The target is an ArsR-type helix-turn-helix domain protein from an unclassified Sphingomonas, and the sequence used may represent a single domain of it. The site is a largely helical surface on which nonpolar side chains and glycines lie among charged residues.

Target sequence: MNSERIPTILAAAGHPTRFEVLRLLSGEKDGLAAGEIGRRLEVGQSTLSSHLKKLADADLVSTTRSGTTISYRLNRSTAEAVGKAMTEL

Starting minibinder, 93 residues: PSVKTIITMFIGVVLLGLILADVADIPMKAEKSILKALKKAGKSKEVKEIVKLIEETIKESENFYALPPDKRGKSEKKILKLVEKIEELADAL

Structure prediction before any mutation:
Amino acid sequence: MNSERIPTILAAAGHPTRFEVLRLLSGEKDGLAAGEIGRRLEVGQSTLSSHLKKLADADLVSTTRSGTTISYRLNRSTAEAVGKAMTEL
Amino acid sequence: PSVKTIITMFIGVVLLGLILADVADIPMKAEKSILKALKKAGKSKEVKEIVKLIEETIKESENFYALPPDKRGKSEKKILKLVEKIEELADAL
């Protein structure tokens, strides 16, 4: 984990909408497509796309392709690595 | 890092901890470590007010992690309200 990334990762997680996305994904082992995330959280498509990009750039979510569907999953290892790094400062 | 950056990191750790609650010791250590860094980074009246809210949040986090998962709802709501207040004060810095 590059320590210069830690503020970026924590800032990505420290937003109410992105928190709700991460919480939703934590209960979905197989991930969810953006359309389903938007429907469940009642978040507009363009707003959600911006939040998912920030989460992906921070490696808090990862994507997998199954046919024409792109699913987002929670990247637990990133969250755990950041938390561990913070305890060692 | 700046005072605002340190406060944002605290909020992030708290919120990630609520999601990954089954790994309790890591979030608690991180919250306390970030508080120490904040106290070193700033001593203004405004920062001291935020420090008090962070101390209250850490105390409530200890309670949250001590509860069985099915009994954490009230504690989680308290934490989220504290985070909201911290965000408001941090935005004003």

In the starting design, binder helix 1 runs across the target's Leu10, Gly14 and Phe19, while helix 2 lies against target Gly83, Met86 and Thr87. From helix 4, Glu76 forms a salt bridge with target Arg23.

All structures and effects described here come from computational prediction, and none has been confirmed by experiment. Every mutation is in the binder, and each mutant is built on and compared with the reference, the best design so far, which at first is the starting design.

## Positions 30 and 34

With valine in place of both Ala30 and Ile34, the mutant is expected to be a weaker binder. Both original helix 2 residues touch target Met86. Val30 still does, but the shorter Val34 loses steady contact, as does binder Met9 with that methionine. Poorer enclosure of Met86 may be responsible, although binder Ile26 now reaches it.

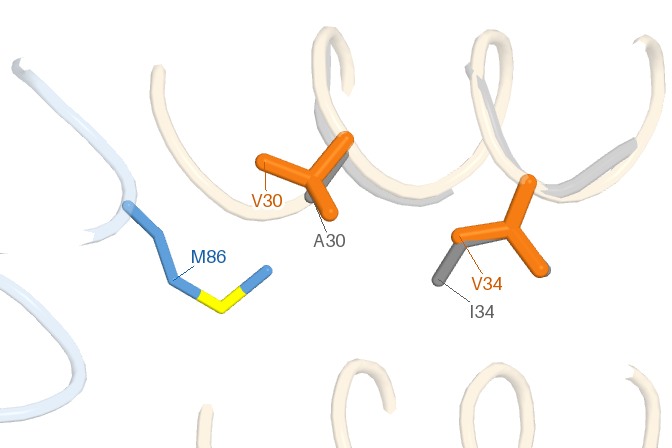
Valine in place of Ala30 and Ile34 beside target Met86, with the old binder laid onto the new pose, old side chains gray, new ones orange and target residues blue. Only one of the repeated predictions is pictured each time, with dashes for its possible hydrogen bonds; the text counts only contacts that most of the models share.

## Positions 9 and 51

Alanine in place of Met9, together with isoleucine in place of Val51, is expected to give a weaker binder. From helix 1, Met9 spans target Pro7, Leu10 and Met86, whereas alanine only grazes Leu10. Position 51 in helix 3 has no steady target contact in either form, so the lost nonpolar bridge is the likelier cause.

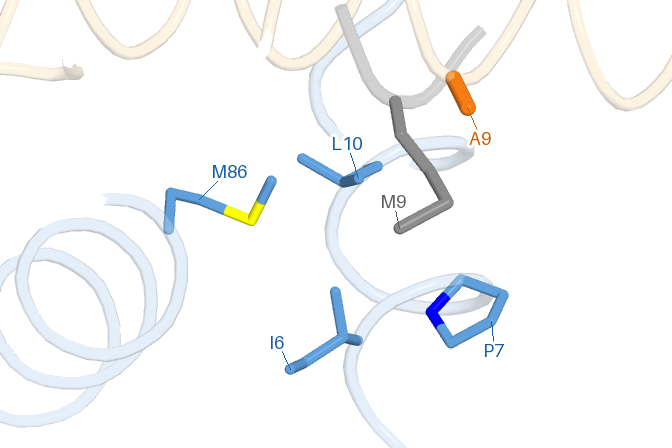
Alanine in place of Met9, with target Ile6, Pro7, Leu10 and Met86.

## Positions 9 and 20

The mutant with tyrosine in place of Met9 and aspartate in place of Leu20 is expected to be a weaker binder. Tyrosine keeps target Pro7 and Leu10 but misses Met86. In the loop after helix 1, aspartate stays against target Arg76 but gives up Ala79. Either loss of nonpolar contact could account for the result.

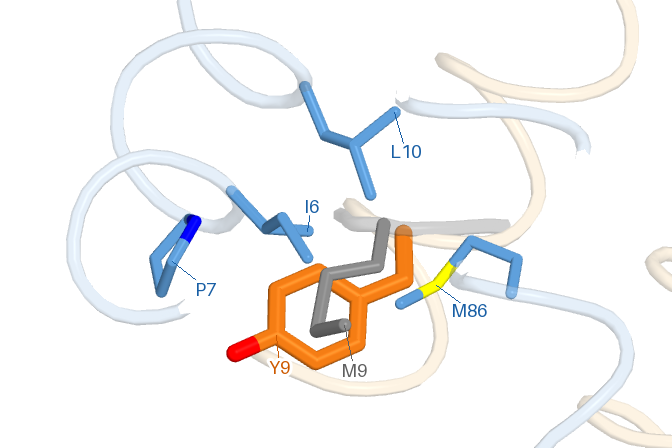
Tyrosine in place of Met9, near target Pro7, Leu10 and Met86.

## Positions 9 and 34

Pairing tyrosine in place of Met9 with leucine in place of Ile34 also yields a predicted weaker binder. Neither new side chain retains target Met86, and although binder Ile26 picks it up, contacts with target Arg76, Ala79 and Thr87 lapse elsewhere. Leucine and isoleucine are equal in size, which suggests that shape matters in reaching Met86.

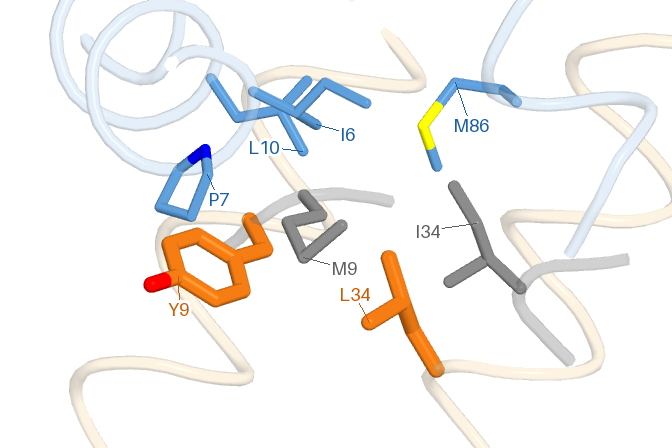
Tyrosine in place of Met9 and leucine in place of Ile34, with target Pro7, Leu10 and Met86.

## Positions 19 and 87

Methionine in place of both Ile19 and Glu87 is expected to make a weaker binder. At the end of helix 1, Ile19 rests against target Phe19, Leu22 and Arg23; methionine keeps Leu22 and reaches Leu74 but leaves the others. In helix 4, Met87 meets target His15 and Pro16, where glutamate only brushed the surface. That gain apparently fails to offset the losses, which extend to binder Met9, Leu16 and Leu20.

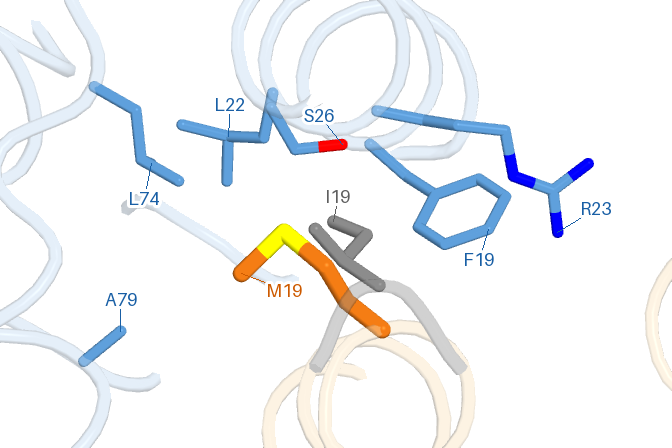
Methionine in place of Ile19, among target Phe19, Leu22, Arg23 and Leu74.

## Positions 19 and 23

With valine in place of Ile19 and lysine in place of Val23, the mutant is expected to be a far stronger binder, and both mutations pass into the new reference. Val19 preserves the contacts with target Phe19, Leu22 and Arg23 and adds Leu74, perhaps because a smaller branched side chain lets the helix settle closer. Loop position 23 has no steady target contact before or after, though a contribution from its new charge cannot be excluded. The gain comes despite binder Asp22 approaching the like-charged target Glu80.

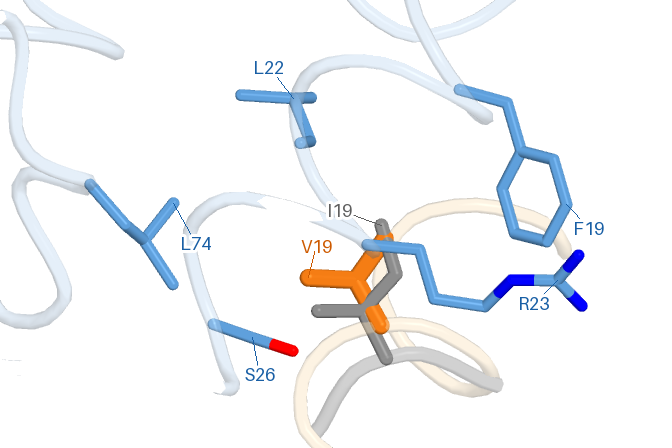
Valine in place of Ile19, among target Phe19, Leu22, Arg23 and Leu74.

## Positions 13 and 15

Leucine in place of Val13 and isoleucine in place of Leu15 are together expected to produce a far weaker binder. Val13 sits against target Leu10 and Met86, whereas the larger leucine only skims Leu10 and Gly83. Ile15 keeps target Phe19 but trades Gly14 for Ala13. Binder Ser33 also loses its hydrogen bond to the target Met86 backbone, suggesting that these helix 1 mutations disturb the seating of helix 2.

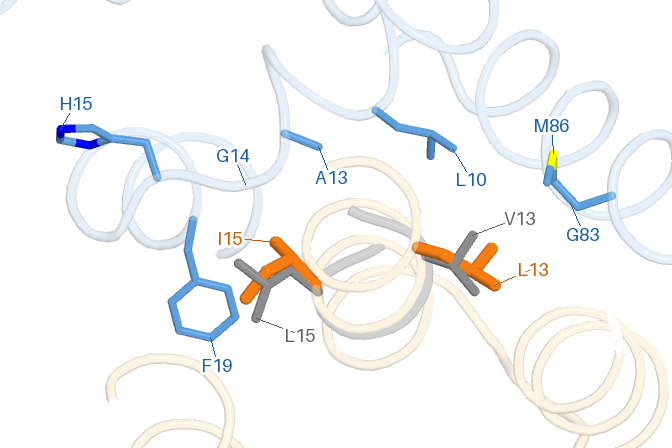
Leucine in place of Val13 and isoleucine in place of Leu15, with target Leu10, Gly14, Phe19 and Met86.

## Positions 19 and 87 revisited

The mutant carrying isoleucine in place of Val19 and serine in place of Glu87 is expected to be a weaker binder. Restoring isoleucine removes the contact with target Leu74, while neither residue at position 87 steadily engages the target. This supports a preference for valine at position 19, without fully isolating it.

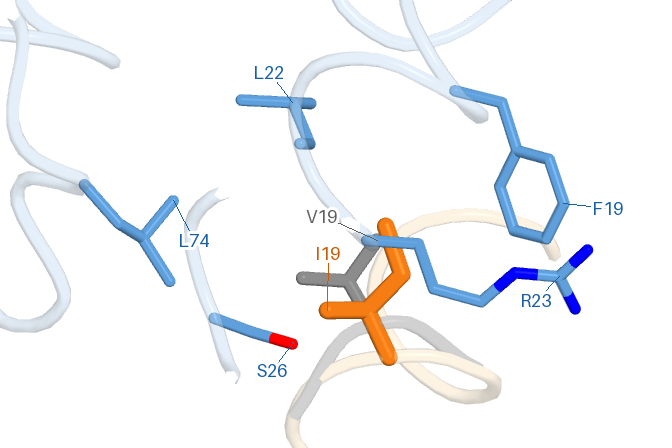
Isoleucine in place of Val19, with target Phe19, Leu22, Arg23 and Leu74.

## Positions 16 and 26

With isoleucine in place of Leu16 and valine in place of Ile26, a weaker binder is expected. From helix 1, Leu16 reaches target Ala13, Leu60 and Ala79; isoleucine, which branches nearer the backbone, misses Leu60. Val26 in helix 2 still covers target Gly83, but binder Thr5 parts from target Pro7. Reduced reach at position 16 is one plausible explanation.

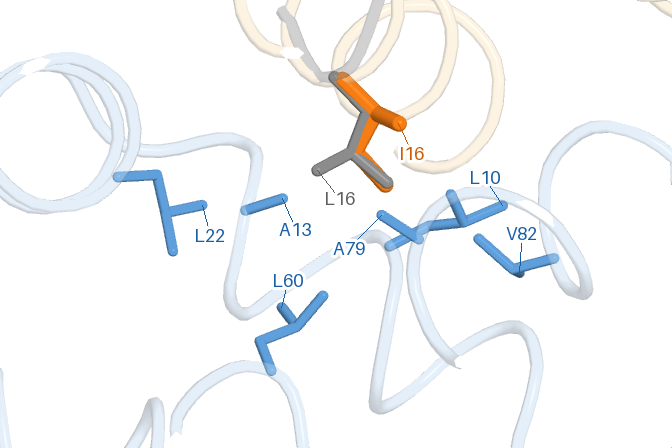
Isoleucine in place of Leu16, near target Ala13, Leu60 and Ala79.

## Positions 15 and 30

Combining isoleucine in place of Leu15 with leucine in place of Ala30 is expected to give a far weaker binder. Ile15 adds target Ala13 and His15 to its neighbors Gly14 and Phe19. Leu30 keeps target Met86, but binder Met9 and Val13 both lose it, possibly through crowding. Both mutants containing Ile15 fare very poorly, so branching close to the helix backbone may also be unfavorable here.

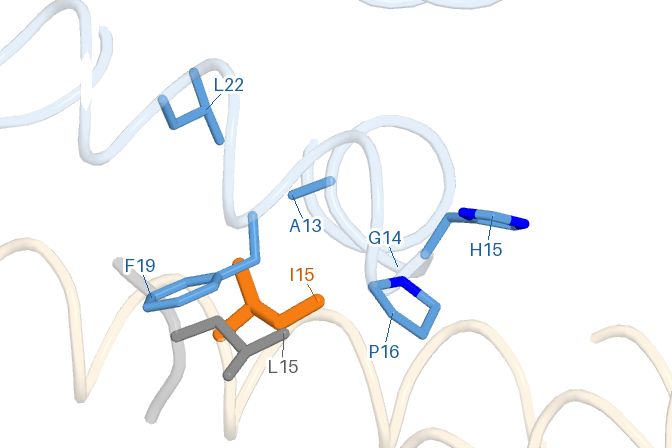
Isoleucine in place of Leu15, with target Ala13, Gly14, His15 and Phe19.

## Positions 8 and 34

Isoleucine in place of Thr8, with glutamine in place of Ile34, makes a predicted weaker binder. Each keeps its target partner, Ala11 and Met86 respectively. However, binder Ala30 loses Met86, and Ser33 no longer hydrogen bonds to that residue's backbone. A polar amide may be a poor neighbor for the methionine, loosening helix 2.

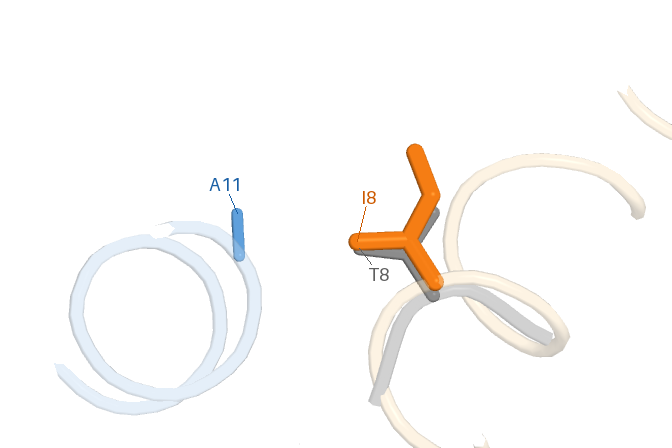
Isoleucine in place of Thr8, beside target Ala11.

## Positions 11 and 20

The mutant with tyrosine in place of Ile11 and isoleucine in place of Leu20 is expected to be a weaker binder. Position 11 in helix 1 remains over target Gly14. Ile20 holds target Arg76 and Ala79 but loses Glu80, from which binder Asp22 also withdraws. Since that withdrawal should ease repulsion, the contacts do not clearly explain the outcome.

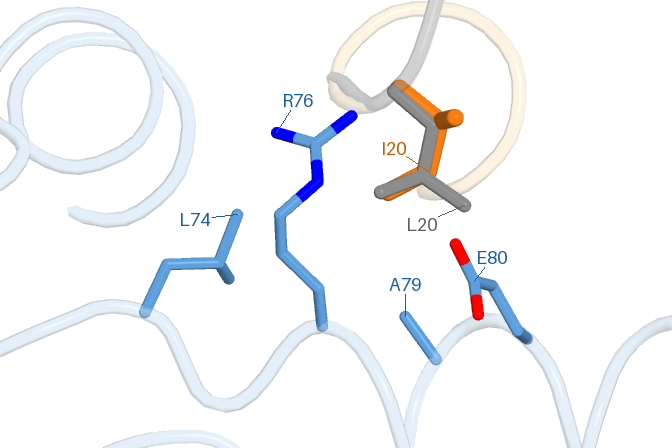
Isoleucine in place of Leu20, with target Leu74, Arg76, Ala79 and Glu80.

## Positions 15 and 27

Tyrosine in place of Leu15, together with phenylalanine in place of Pro27, is expected to give a stronger binder, and this mutant becomes the reference. Tyr15 extends leucine's coverage of target Gly14 and Phe19 to Ala13 and His15. In helix 2, Phe27 lies against target Gly83, where proline made no steady contact. Glycine leaves the backbone exposed, which may suit both flat rings. Binder Lys23 also forms a salt bridge with target Glu80, and binder Asp22 is no longer close to that glutamate. The contributions of the two mutations cannot be separated.

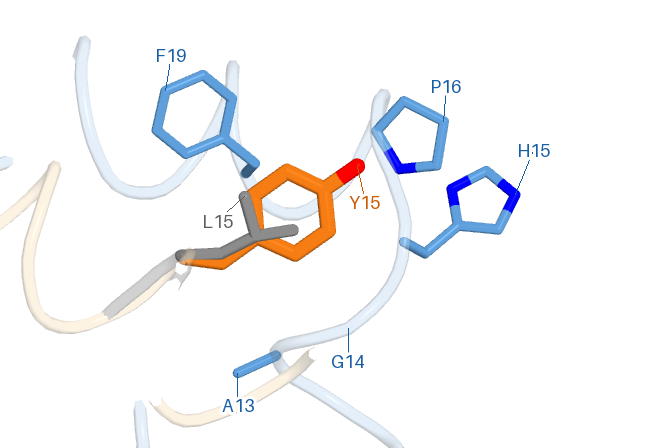
Tyrosine in place of Leu15, with target Ala13, Gly14, His15 and Phe19.

## Positions 12 and 15

With leucine in place of Gly12 and histidine in place of Tyr15, the mutant is expected to be a far weaker binder. Gly12 only grazes the target, whereas leucine meets target Leu10, Phe19 and Val82. Nearby, binder Thr8, Met9 and Val13 lose target Ala11, Pro7 and Leu10 respectively, as though the added bulk props helix 1 away. The smaller histidine retains only target Phe19, which may compound the loss.

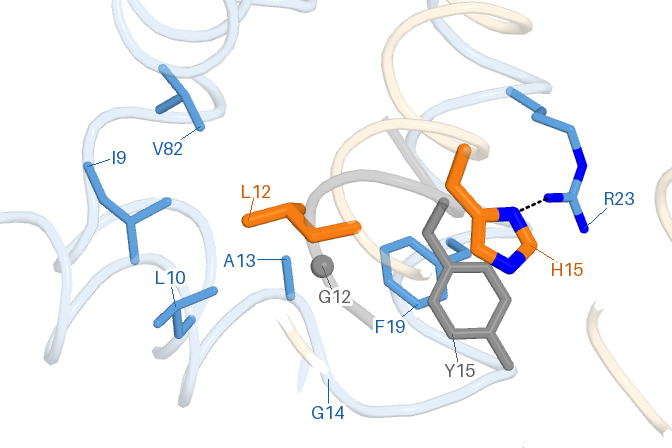
Leucine in place of Gly12 and histidine in place of Tyr15, with target Leu10, Gly14, Phe19 and Val82.

## Positions 19 and 30

Leucine in place of Val19 and methionine in place of Ala30 are expected to make a weaker binder. Like isoleucine, leucine touches target Phe19, Leu22 and Arg23 but misses Leu74. Met30 stays on target Met86 while binder Val13 loses it, and a salt bridge between binder Asp22 and target Arg76 disappears. Both positions may have little room for larger side chains.

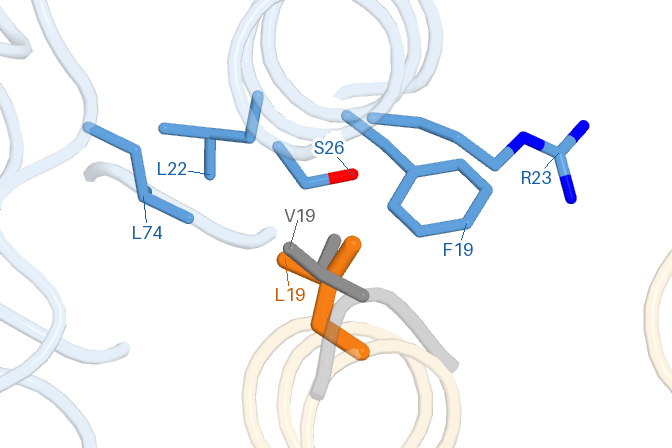
Leucine in place of Val19, among target Phe19, Leu22, Arg23 and Leu74.

## Positions 15 and 76

With tryptophan in place of Tyr15 and aspartate in place of Glu76, the prediction is for a weaker binder. The larger ring exchanges target Ala13 for Pro16 while keeping Gly14, His15 and Phe19. Aspartate preserves the salt bridge to target Arg23. A shifted ring or a strained ion pair could be responsible, but these modest contact changes leave the cause open.

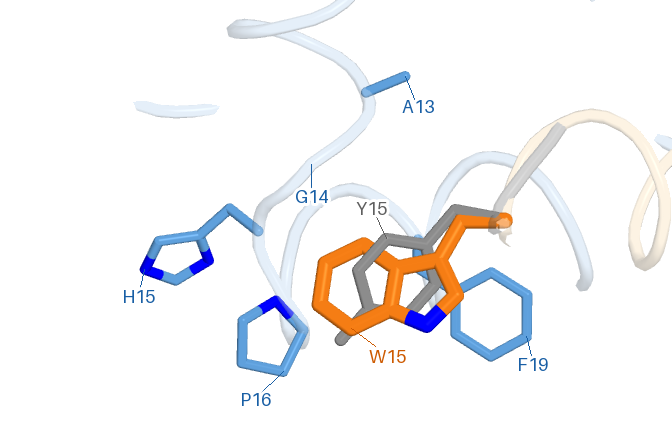
Tryptophan in place of Tyr15, with target Ala13, Gly14, His15, Pro16 and Phe19.

## Positions 12 and 18

The mutant with alanine in place of Gly12 and phenylalanine in place of Leu18 is expected to be a comparable binder, and the reference is retained. Ala12 makes firmer contact with target Leu10 and Ala13, and Phe18 takes over leucine's contact with target Phe19. As with leucine at position 12, binder Thr8, Met9 and Val13 lose contacts, so gains and losses along helix 1 may cancel.

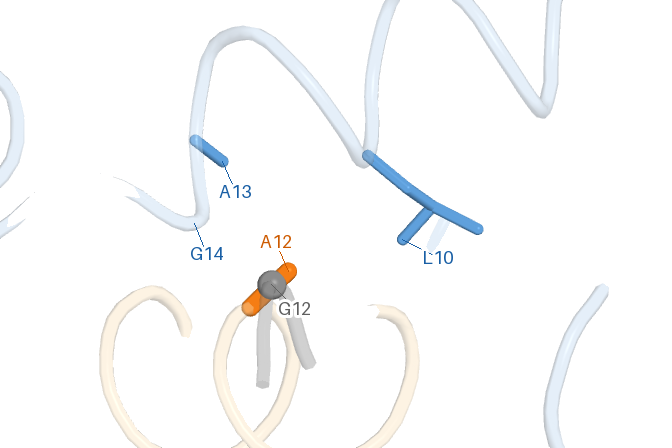
Alanine in place of Gly12, near target Leu10, Ala13 and Gly14.

## The resulting interface

The best design carries tyrosine in place of Leu15, valine in place of Ile19, lysine in place of Val23 and phenylalanine in place of Pro27. It is expected to be a far stronger binder than the starting design, and its interface is predicted with confidence.

Final sequence: PSVKTIITMFIGVVYLGLVLADKADIFMKAEKSILKALKKAGKSKEVKEIVKLIEETIKESENFYALPPDKRGKSEKKILKLVEKIEELADAL

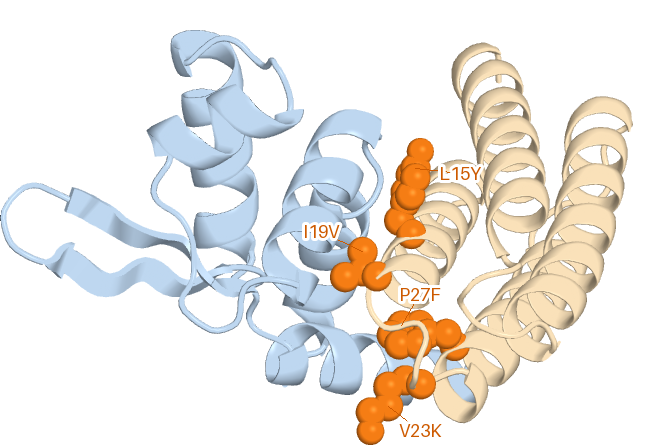
The final complex, with the target pale blue, the binder pale orange and side chains that differ from the start as orange spheres.

Because the mutations come in pairs, preferences at single positions remain inferences. On binder helix 1, the predictions favor a compact valine at position 19, against target Phe19, Leu22, Arg23 and Leu74, and a tyrosine at position 15, over target Gly14. They also favor leucine at position 16 and a small residue, glycine or alanine, at position 12. Target Met86 appears best enclosed by the binder's flexible Met9, small Ala30 and branched Val13 and Ile34, with Ser33 bonding to its backbone and the aromatic Phe27 covering nearby target Gly83. Around this nonpolar core, the favored design keeps Leu20 in the loop and pairs binder Asp22, Lys23 and Glu76 with target Arg76, Glu80 and Arg23 respectively.

The predictions weigh most heavily against mutants with isoleucine or histidine at binder position 15, alongside leucine at position 12, 13 or 30. They also disfavor side chains larger than valine at position 19 and replacements that loosen the enclosure of target Met86. Overall, they favor closely fitted nonpolar side chains bordered by complementary charges, with bulk added only where it leaves neighboring contacts intact.